A binder at this site on a PepSY domain-containing protein from Pseudomonadota faced a mixed chemical problem. Acidic, basic and polar side chains lay among hydrophobic ones, across helices, loops and strands. Covering such a surface meant burying nonpolar groups without leaving the charges beside them stripped of water and short of partners.

Target sequence: MKKKLLSLDEMEPIAKEATRRALSEYPEPSKEDQANWTLGKFEAESEGLFEIYIPSEQPLDAKVISRARVDRRTGAVSVEVFLEK

Starting binder, a 124-residue nanobody (VHH): QVQLQESGGGLVQAGGSLRLSCTTSGFTGRFSAMSWFRQAPGEEREFVGAIRWGSGSTDYADSVKGRFTISRDNAKNTFYLQMNSLKTEDTAVYYCAKQELWLNVRDESNVDYWGQGTQVTVSS

Structure prediction before any mutation:
Amino acid sequence: MKKKLLSLDEMEPIAKEATRRALSEYPEPSKEDQANWTLGKFEAESEGLFEIYIPSEQPLDAKVISRARVDRRTGAVSVEVFLEK
Amino acid sequence: QVQLQESGGGLVQAGGSLRLSCTTSGFTGRFSAMSWFRQAPGEEREFVGAIRWGSGSTDYADSVKGRFTISRDNAKNTFYLQMNSLKTEDTAVYYCAKQELWLNVRDESNVDYWGQGTQVTVSS
């Protein structure tokens, strides 16, 4: 009954597609802002976390744009977006 | 599967012009980017330029700024590289590329799909 857990490489395309769909409901950011968008990838026991953020010299000042969570067993995905509509 | 098809490569004299086309079979959302990279014999593949599909904003390598222009035709799922004032140094295989969710468009590690390449040869 044990299912193989998805790896970061397997989860990343799932997270990217879901994030792209979620972001399509929001205004496009400026070219300058978009140039600094960075993808953070974290693999935990049961899920992968995929965040788009703008880094800062002060880590607490980093701006998270979106956060995708992918269930490692099922591939189910949810996305939070922190942009203004 | 997303398929990318380049066309328009060929032989051209220095100072001349050439237009490359790239057609994608998949959906191209507004947070995707399409780009051109090139590789000359014995060199690493290098970024040429990109277009962010939603806004149409472009980015170019310094070596081609002012000579190359990227444009798109959303109705045909196609984008173009207009190359003017060609130099022998522009001789390379040109690759069309797609990022499904653009981040740093210059970073080829963010490319999800590559075309097969089209040869551009600039003679003096």
């Amino acid at each position: 009954m044990k299912k193989k857990l998805l790896s970061l490489d397997e989860m990343e395309p799932i997270a990217k597609e879901a994030t792209r769909r979620a972001l399509s409901e929001y205004p496009e950011p400026s070219k300058e802002d978009q140039a600094n968008w960075t993808l953070g990838k974290f693999e935990a026991e049961s899920e992968g976390l995929f965040e788009i953020y703008i880094p800062s010299e002060q880590p607490l000042d980093a701006k998270v744009i979106s956060r995708a969570r992918v269930d490692r067993r099922t591939g189910a995905v949810s996305v939070e977006v922190f942009l203004e509509k | 599967q997303v398929q990318l098809q380049e066309s328009g490569g060929g032989l051209v004299q220095a100072g001349g012009s050439l237009r490359l086309s790239c057609t994608t079979s998949g959906f191209t959302g507004r947070f995707s980017a399409m780009s051109w990279f090139r590789q000359a014999p014995g060199e690493e593949r290098e970024f040429v330029g990109a277009i962010r599909w939603g806004s149409g904003s472009t980015d170019y390598a310094d070596s081609v700024k002012g000579r190359f222009t990227i444009s798109r035709d959303n109705a045909k799922n196609t984008f173009y590289l207009q190359m003017n004032s060609l130099k022998t140094e522009d001789t390379a295989v040109y690759y069309c590329a797609k990022q499904e969710l653009w981040l740093n468009v210059r970073d080829e590690s963010n490319v999800d799909y590559w075309g097969q390449g089209t040869q551009v040869t600039v003679s003096s």

Every structure and binding effect described here was predicted by computation, not measured. Residues were numbered sequentially along each chain, without an antibody scheme. Each substitution was made on the best design so far, initially the starting nanobody, which could not be placed on the target with confidence.

Predicted binding worsened with S55L, in the binder's CDR2 loop. A small hydroxyl side chain gave way to a branched hydrocarbon that could form no hydrogen bonds. Neither version had a reliable pose, so no contact could account for the loss, and serine was retained.

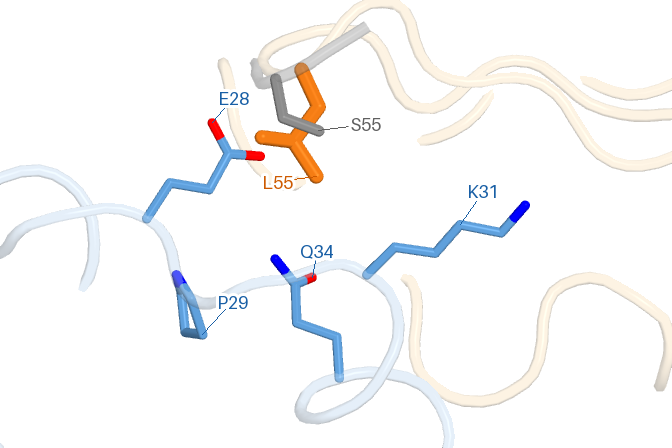
Binder substitution S55L, with the old side chain in gray, the new one in orange and target residues E28, P29, K31 and Q34 in blue. Each close-up shows one of several predicted models, with close polar atoms joined by dashes; the text follows the consensus of the predictions, so the two can differ.

Against the starting design, L103D in CDR3 was predicted to leave the nanobody a poorer binder. Aspartate put a negative charge in place of a hydrophobic group, which would be costly if buried. Both poses were too uncertain to confirm this, and the substitution was dropped.

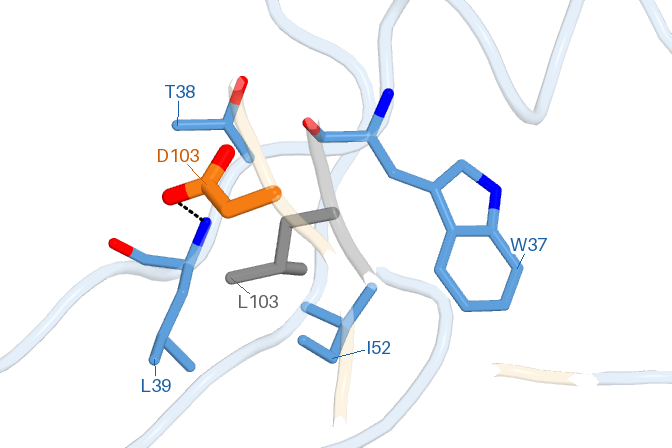
L103D beside target residues W37, T38, L39 and I52.

The S55H variant lost predicted affinity and was set aside. Histidine, unlike leucine, could form hydrogen bonds, so greater size was a plausible shared cause. The binding geometry remained unresolved.

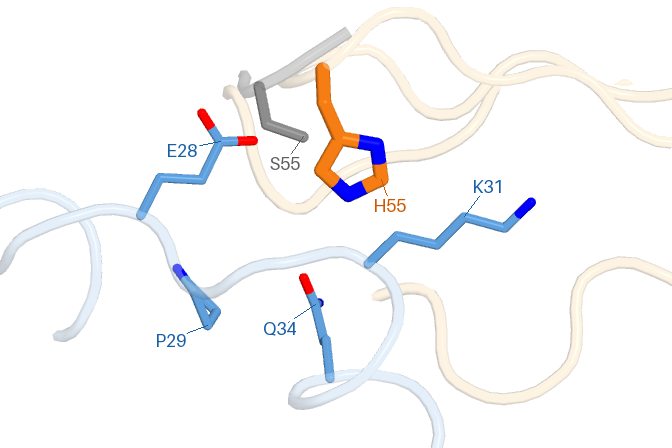
S55H with target residues E28, P29, K31 and Q34.

Once L103S was introduced, the modelled interaction weakened. Neutral serine had now failed along with charged aspartate, suggesting that leucine's hydrophobic bulk mattered, although no dependable pose showed how. Leucine stayed.

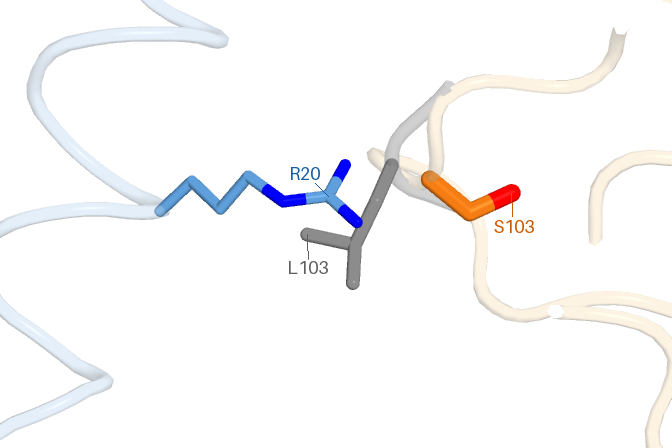
L103S near target residue R20, with the old binder superimposed on the new pose.

The prediction for F27Q, in CDR1, was essentially no change in binding. Exchanging an aromatic ring for a polar amide appeared to matter little in this background, where neither design was securely placed. The substitution was not carried forward.

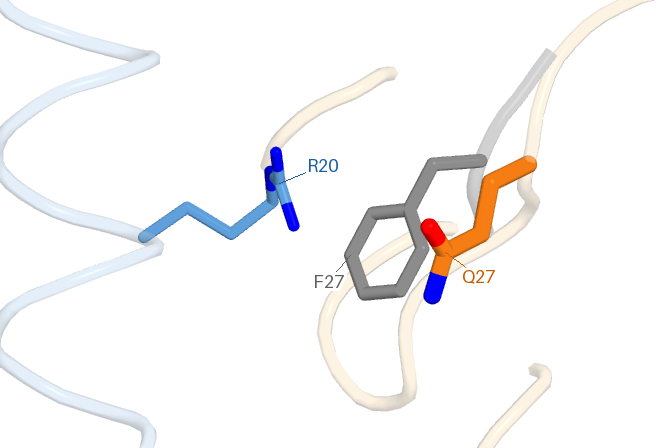
F27Q beside target residue R20.

Computed binding worsened with F31Y, also in CDR1. The only addition was a hydroxyl at the tip of the ring, which might have lacked room or a polar partner. No trustworthy contacts were available to decide, and phenylalanine was kept.

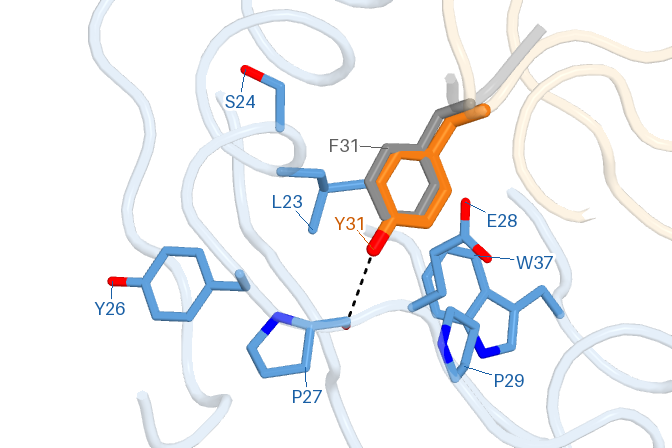
F31Y among target residues L23, S24, Y26, P27, E28, P29 and W37.

Relative to the starting design, N110D in CDR3 was predicted to give a poorer binder. It nearly preserved the side chain's shape while adding a negative charge and removing a hydrogen-bond donor. The uncertain poses did not separate these effects, and asparagine remained.

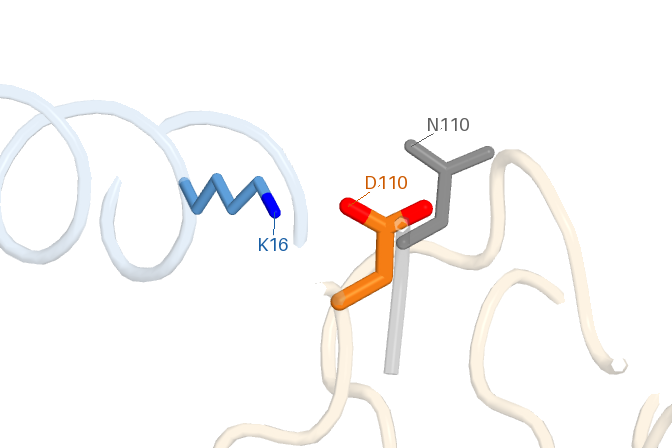
N110D near target residue K16.

The S55Y variant was predicted to lose affinity, again without a settled pose, and was discarded. Aliphatic leucine, polar histidine and aromatic tyrosine had all fared worse than serine. The simplest inference was that this CDR2 position favored a small side chain.

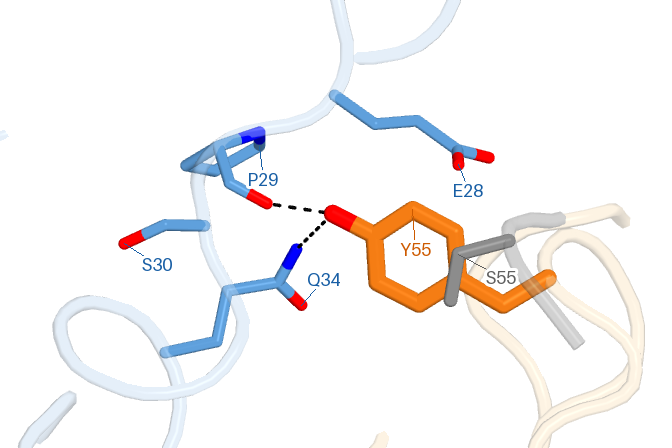
S55Y with target residues E28, P29, S30 and Q34.

With L101Y introduced into CDR3, the computed interaction weakened. A long, flat phenol may have fitted less well than branched leucine, but neither complex was defined well enough to show it. Leucine was retained.

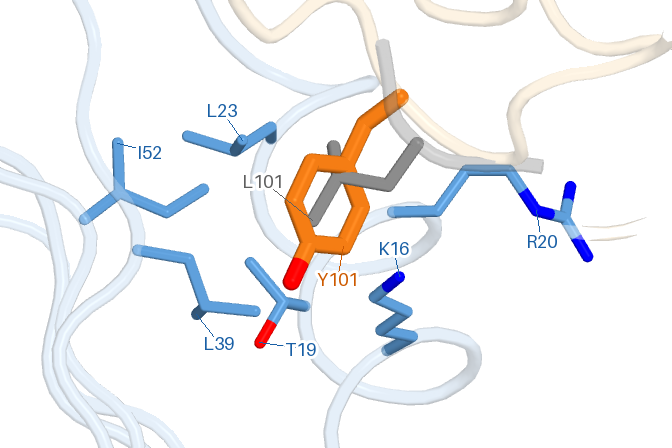
L101Y among target residues K16, T19, R20, L23, L39 and I52.

For R52N, in CDR2, the predicted result was about the same binding as before. Replacing a long, positively charged side chain with a short, neutral amide had no evident cost while the nanobody lacked a defined orientation. Arginine stayed in place.

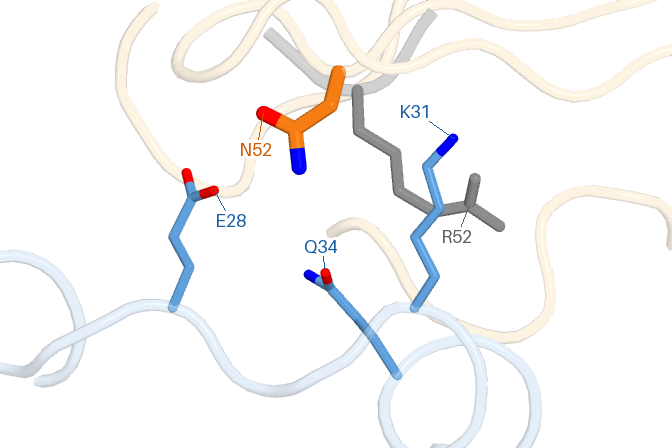
R52N beside target residues E28, K31 and Q34.

Binding was predicted to worsen with S57K. Lysine added length and positive charge to CDR2, but there were no reliable contacts to explain the result. The starting nanobody remained the best design so far.

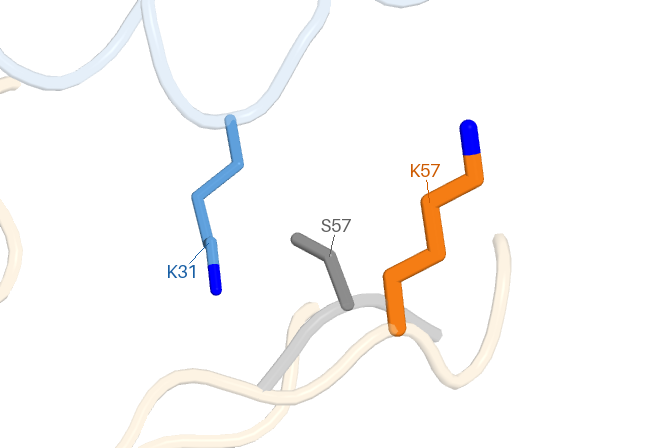
S57K near target residue K31.

Against the starting design, W102Y in CDR3 was predicted to make the nanobody a better binder. The complex now took on a confident pose, with binder Y102 resting against target Q34 and W37. The smaller ring may have fitted between these residues more readily than tryptophan's fused rings, although the earlier contacts were unknown. W102Y was carried forward.

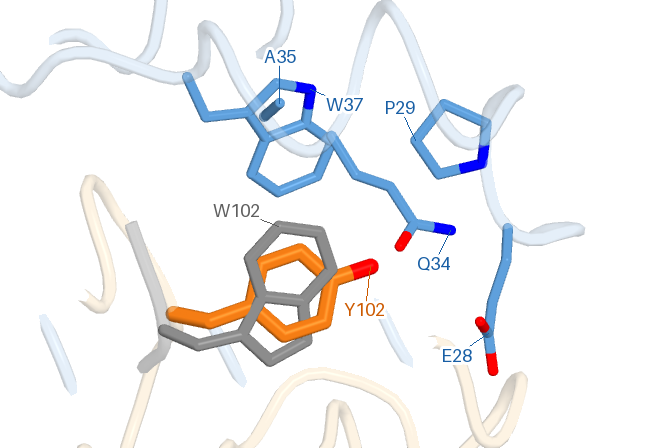
W102Y with target residues E28, P29, Q34, A35 and W37.

The N110Q variant of this new design suffered a large loss of predicted affinity. Binder N110 had only grazed target K16, yet lengthening it by a methylene group left the whole pose uncertain. So slight a contact did not explain the loss. Taken with N110D, the result hinted that asparagine's exact length and neutral amide helped to shape CDR3, and it was kept.

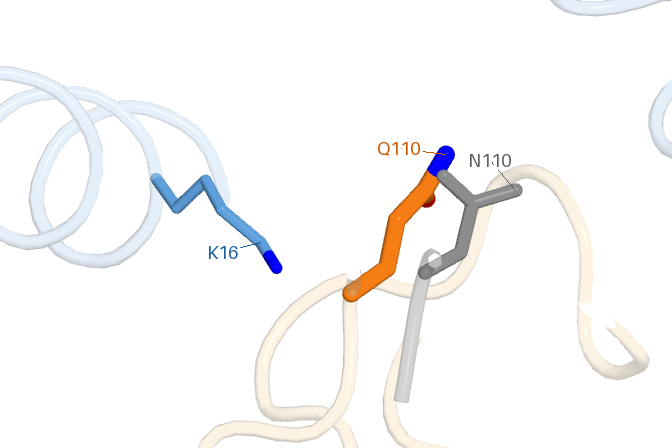
N110Q beside target residue K16.

Once D112W was introduced into CDR3, the modelled interaction weakened. Binder D112 had formed a salt bridge with K16 on a target helix. Bulky, uncharged tryptophan could not reproduce that pairing, and the nanobody was no longer reliably placed. Loss of the charge pair was a likely contributor, and aspartate was retained.

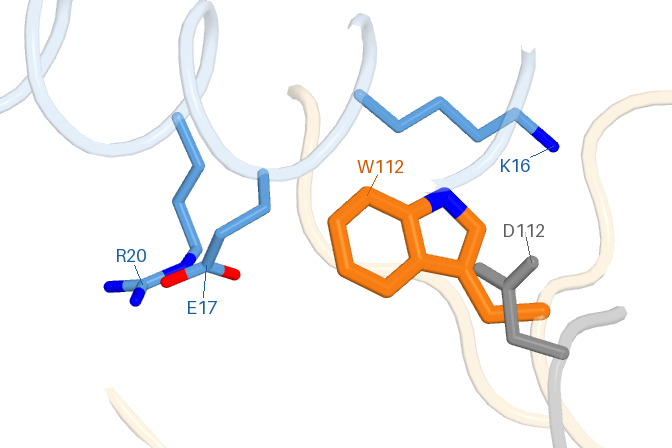
D112W with target residues K16, E17 and R20.

The prediction for F31M was a loss of binding. Binder F31 had nestled against target L23, S24, E28, P29 and W37, whereas the methionine design had no well-defined orientation. Since both flexible methionine and hydroxyl-bearing tyrosine did worse, this patch appeared to prefer a rigid, wholly nonpolar ring. The substitution was dropped.

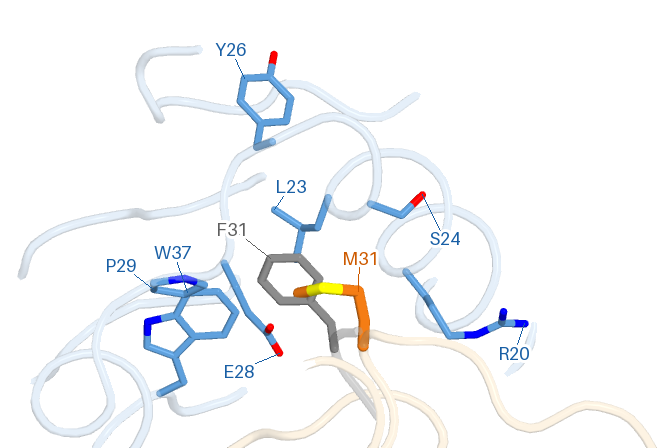
F31M among target residues R20, L23, S24, Y26, E28, P29 and W37.

Predicted binding improved greatly with W53G, in CDR2. Neither tryptophan nor glycine made a persistent contact with the target, and the gains appeared in CDR3 instead. Binder L101 came to lie against target R20, and the backbone of binder L103 formed a hydrogen bond to target Q34. Removing the large ring, or adding glycine's flexibility, may have let the loops settle more closely. W53G was carried forward alongside W102Y.

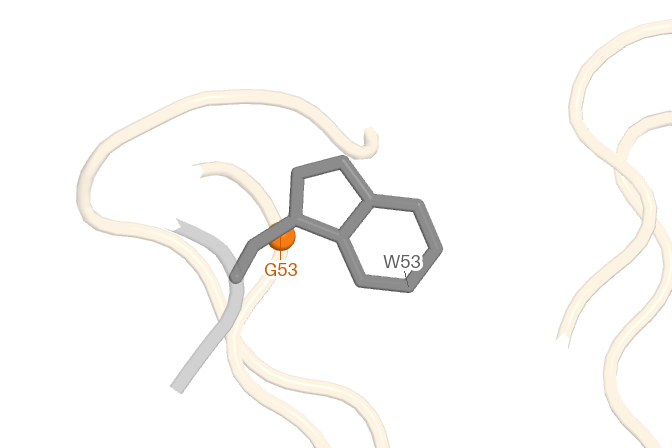
W53G, with no target residue near enough to be drawn.

Against the best design so far, R52H was predicted to leave a far poorer binder. Binder R52 had lain against target Q34 and hydrogen-bonded to it, whereas the shorter histidine only brushed it. Binder E100 also came close to the like-charged target E17, and packing was lost between binder R30 and target E28 and between binder L103 and target T38. Because R52N had been tolerated earlier, arginine's reach may have mattered only once the interface was established, or histidine may have fitted particularly badly. Arginine was kept.

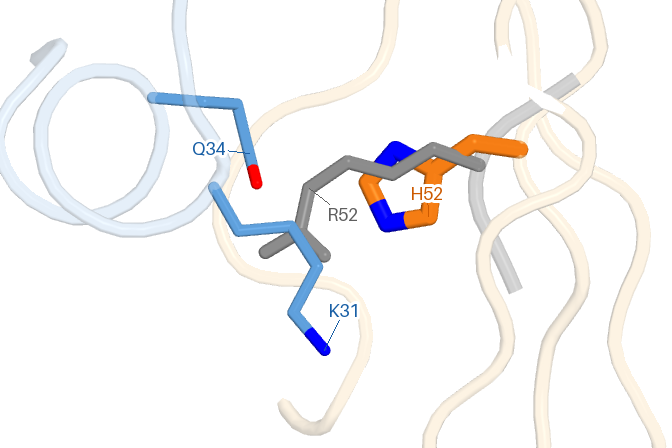
R52H beside target residues K31 and Q34.

The Y102L variant gained predicted affinity and was adopted. Binder Y102 had by then hydrogen-bonded to target E28 and touched target P29 and Q34, and leucine kept only the Q34 contact. Binder R52, however, gained a salt bridge with target E28 and hydrogen bonds to the backbone of target P29 and S30. Each reduction in size at position 102 had helped, and this one plausibly gave arginine access to the target loop. Binder R30 and L103 lost the same contacts as with R52H, suggesting that those contacts were dispensable.

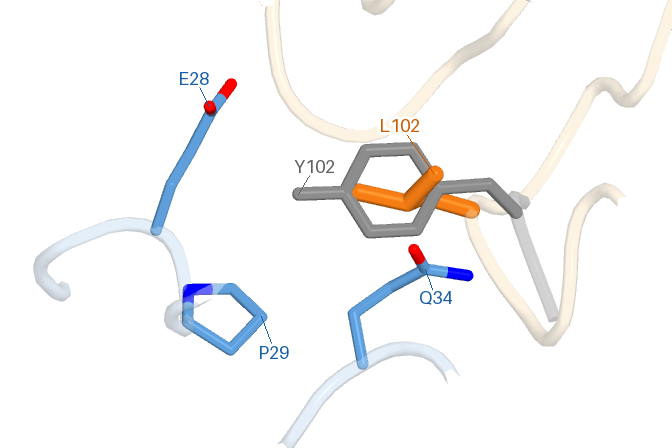
Y102L with target residues E28, P29 and Q34.

The best design overall carried W53G and W102L, the latter reached by way of tyrosine. It had a confidently modelled interface and was predicted to bind far better than the starting nanobody.

Final sequence: QVQLQESGGGLVQAGGSLRLSCTTSGFTGRFSAMSWFRQAPGEEREFVGAIRGGSGSTDYADSVKGRFTISRDNAKNTFYLQMNSLKTEDTAVYYCAKQELLLNVRDESNVDYWGQGTQVTVSS

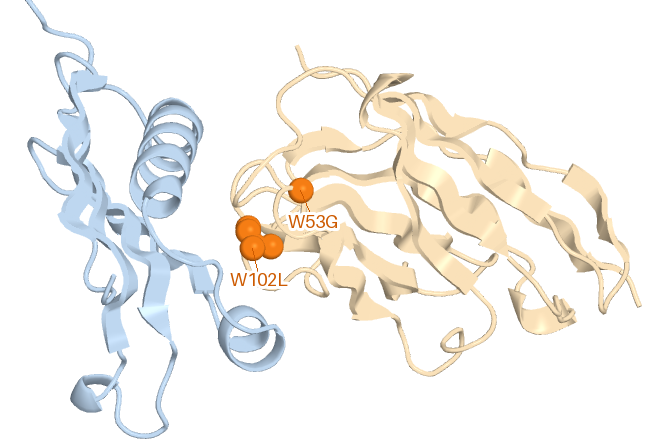
The whole final complex, with the target in pale blue, the binder in pale orange and the side chains that differ from the start as orange spheres.

Taken together, the predictions favored hydrophobic anchors in CDR1 and CDR3. Binder position 31 preferred phenylalanine, set against target L23, S24, E28, P29 and W37. Leucine suited position 101, against target K16, T19, R20 and I52, and position 103, against target W37, L39 and I52. It was also the best residue tried at position 102, beside target Q34.

Polar partners completed the modelled interface. Arginine at binder position 52 reached target E28, K31, Q34 and the loop backbone, a small serine at 55 hydrogen-bonded to target E28, and aspartate at 112 paired with target K16 despite the nearby negative charge of target E12. Binder R30, T58 and N104 added hydrogen bonds but were never varied. Binder F27 rested on target R20, although glutamine had served about as well in the starting background.

The predictions disfavored larger residues at binder position 55, lysine at 57, histidine at 52, tyrosine or methionine at 31, tyrosine at 101, polar residues at 103, tryptophan at 112 and even conservative replacements of N110. They favored keeping the nonpolar anchors and charge pairs while reducing bulk at positions 53 and 102, apparently so that other binder residues could reach the target.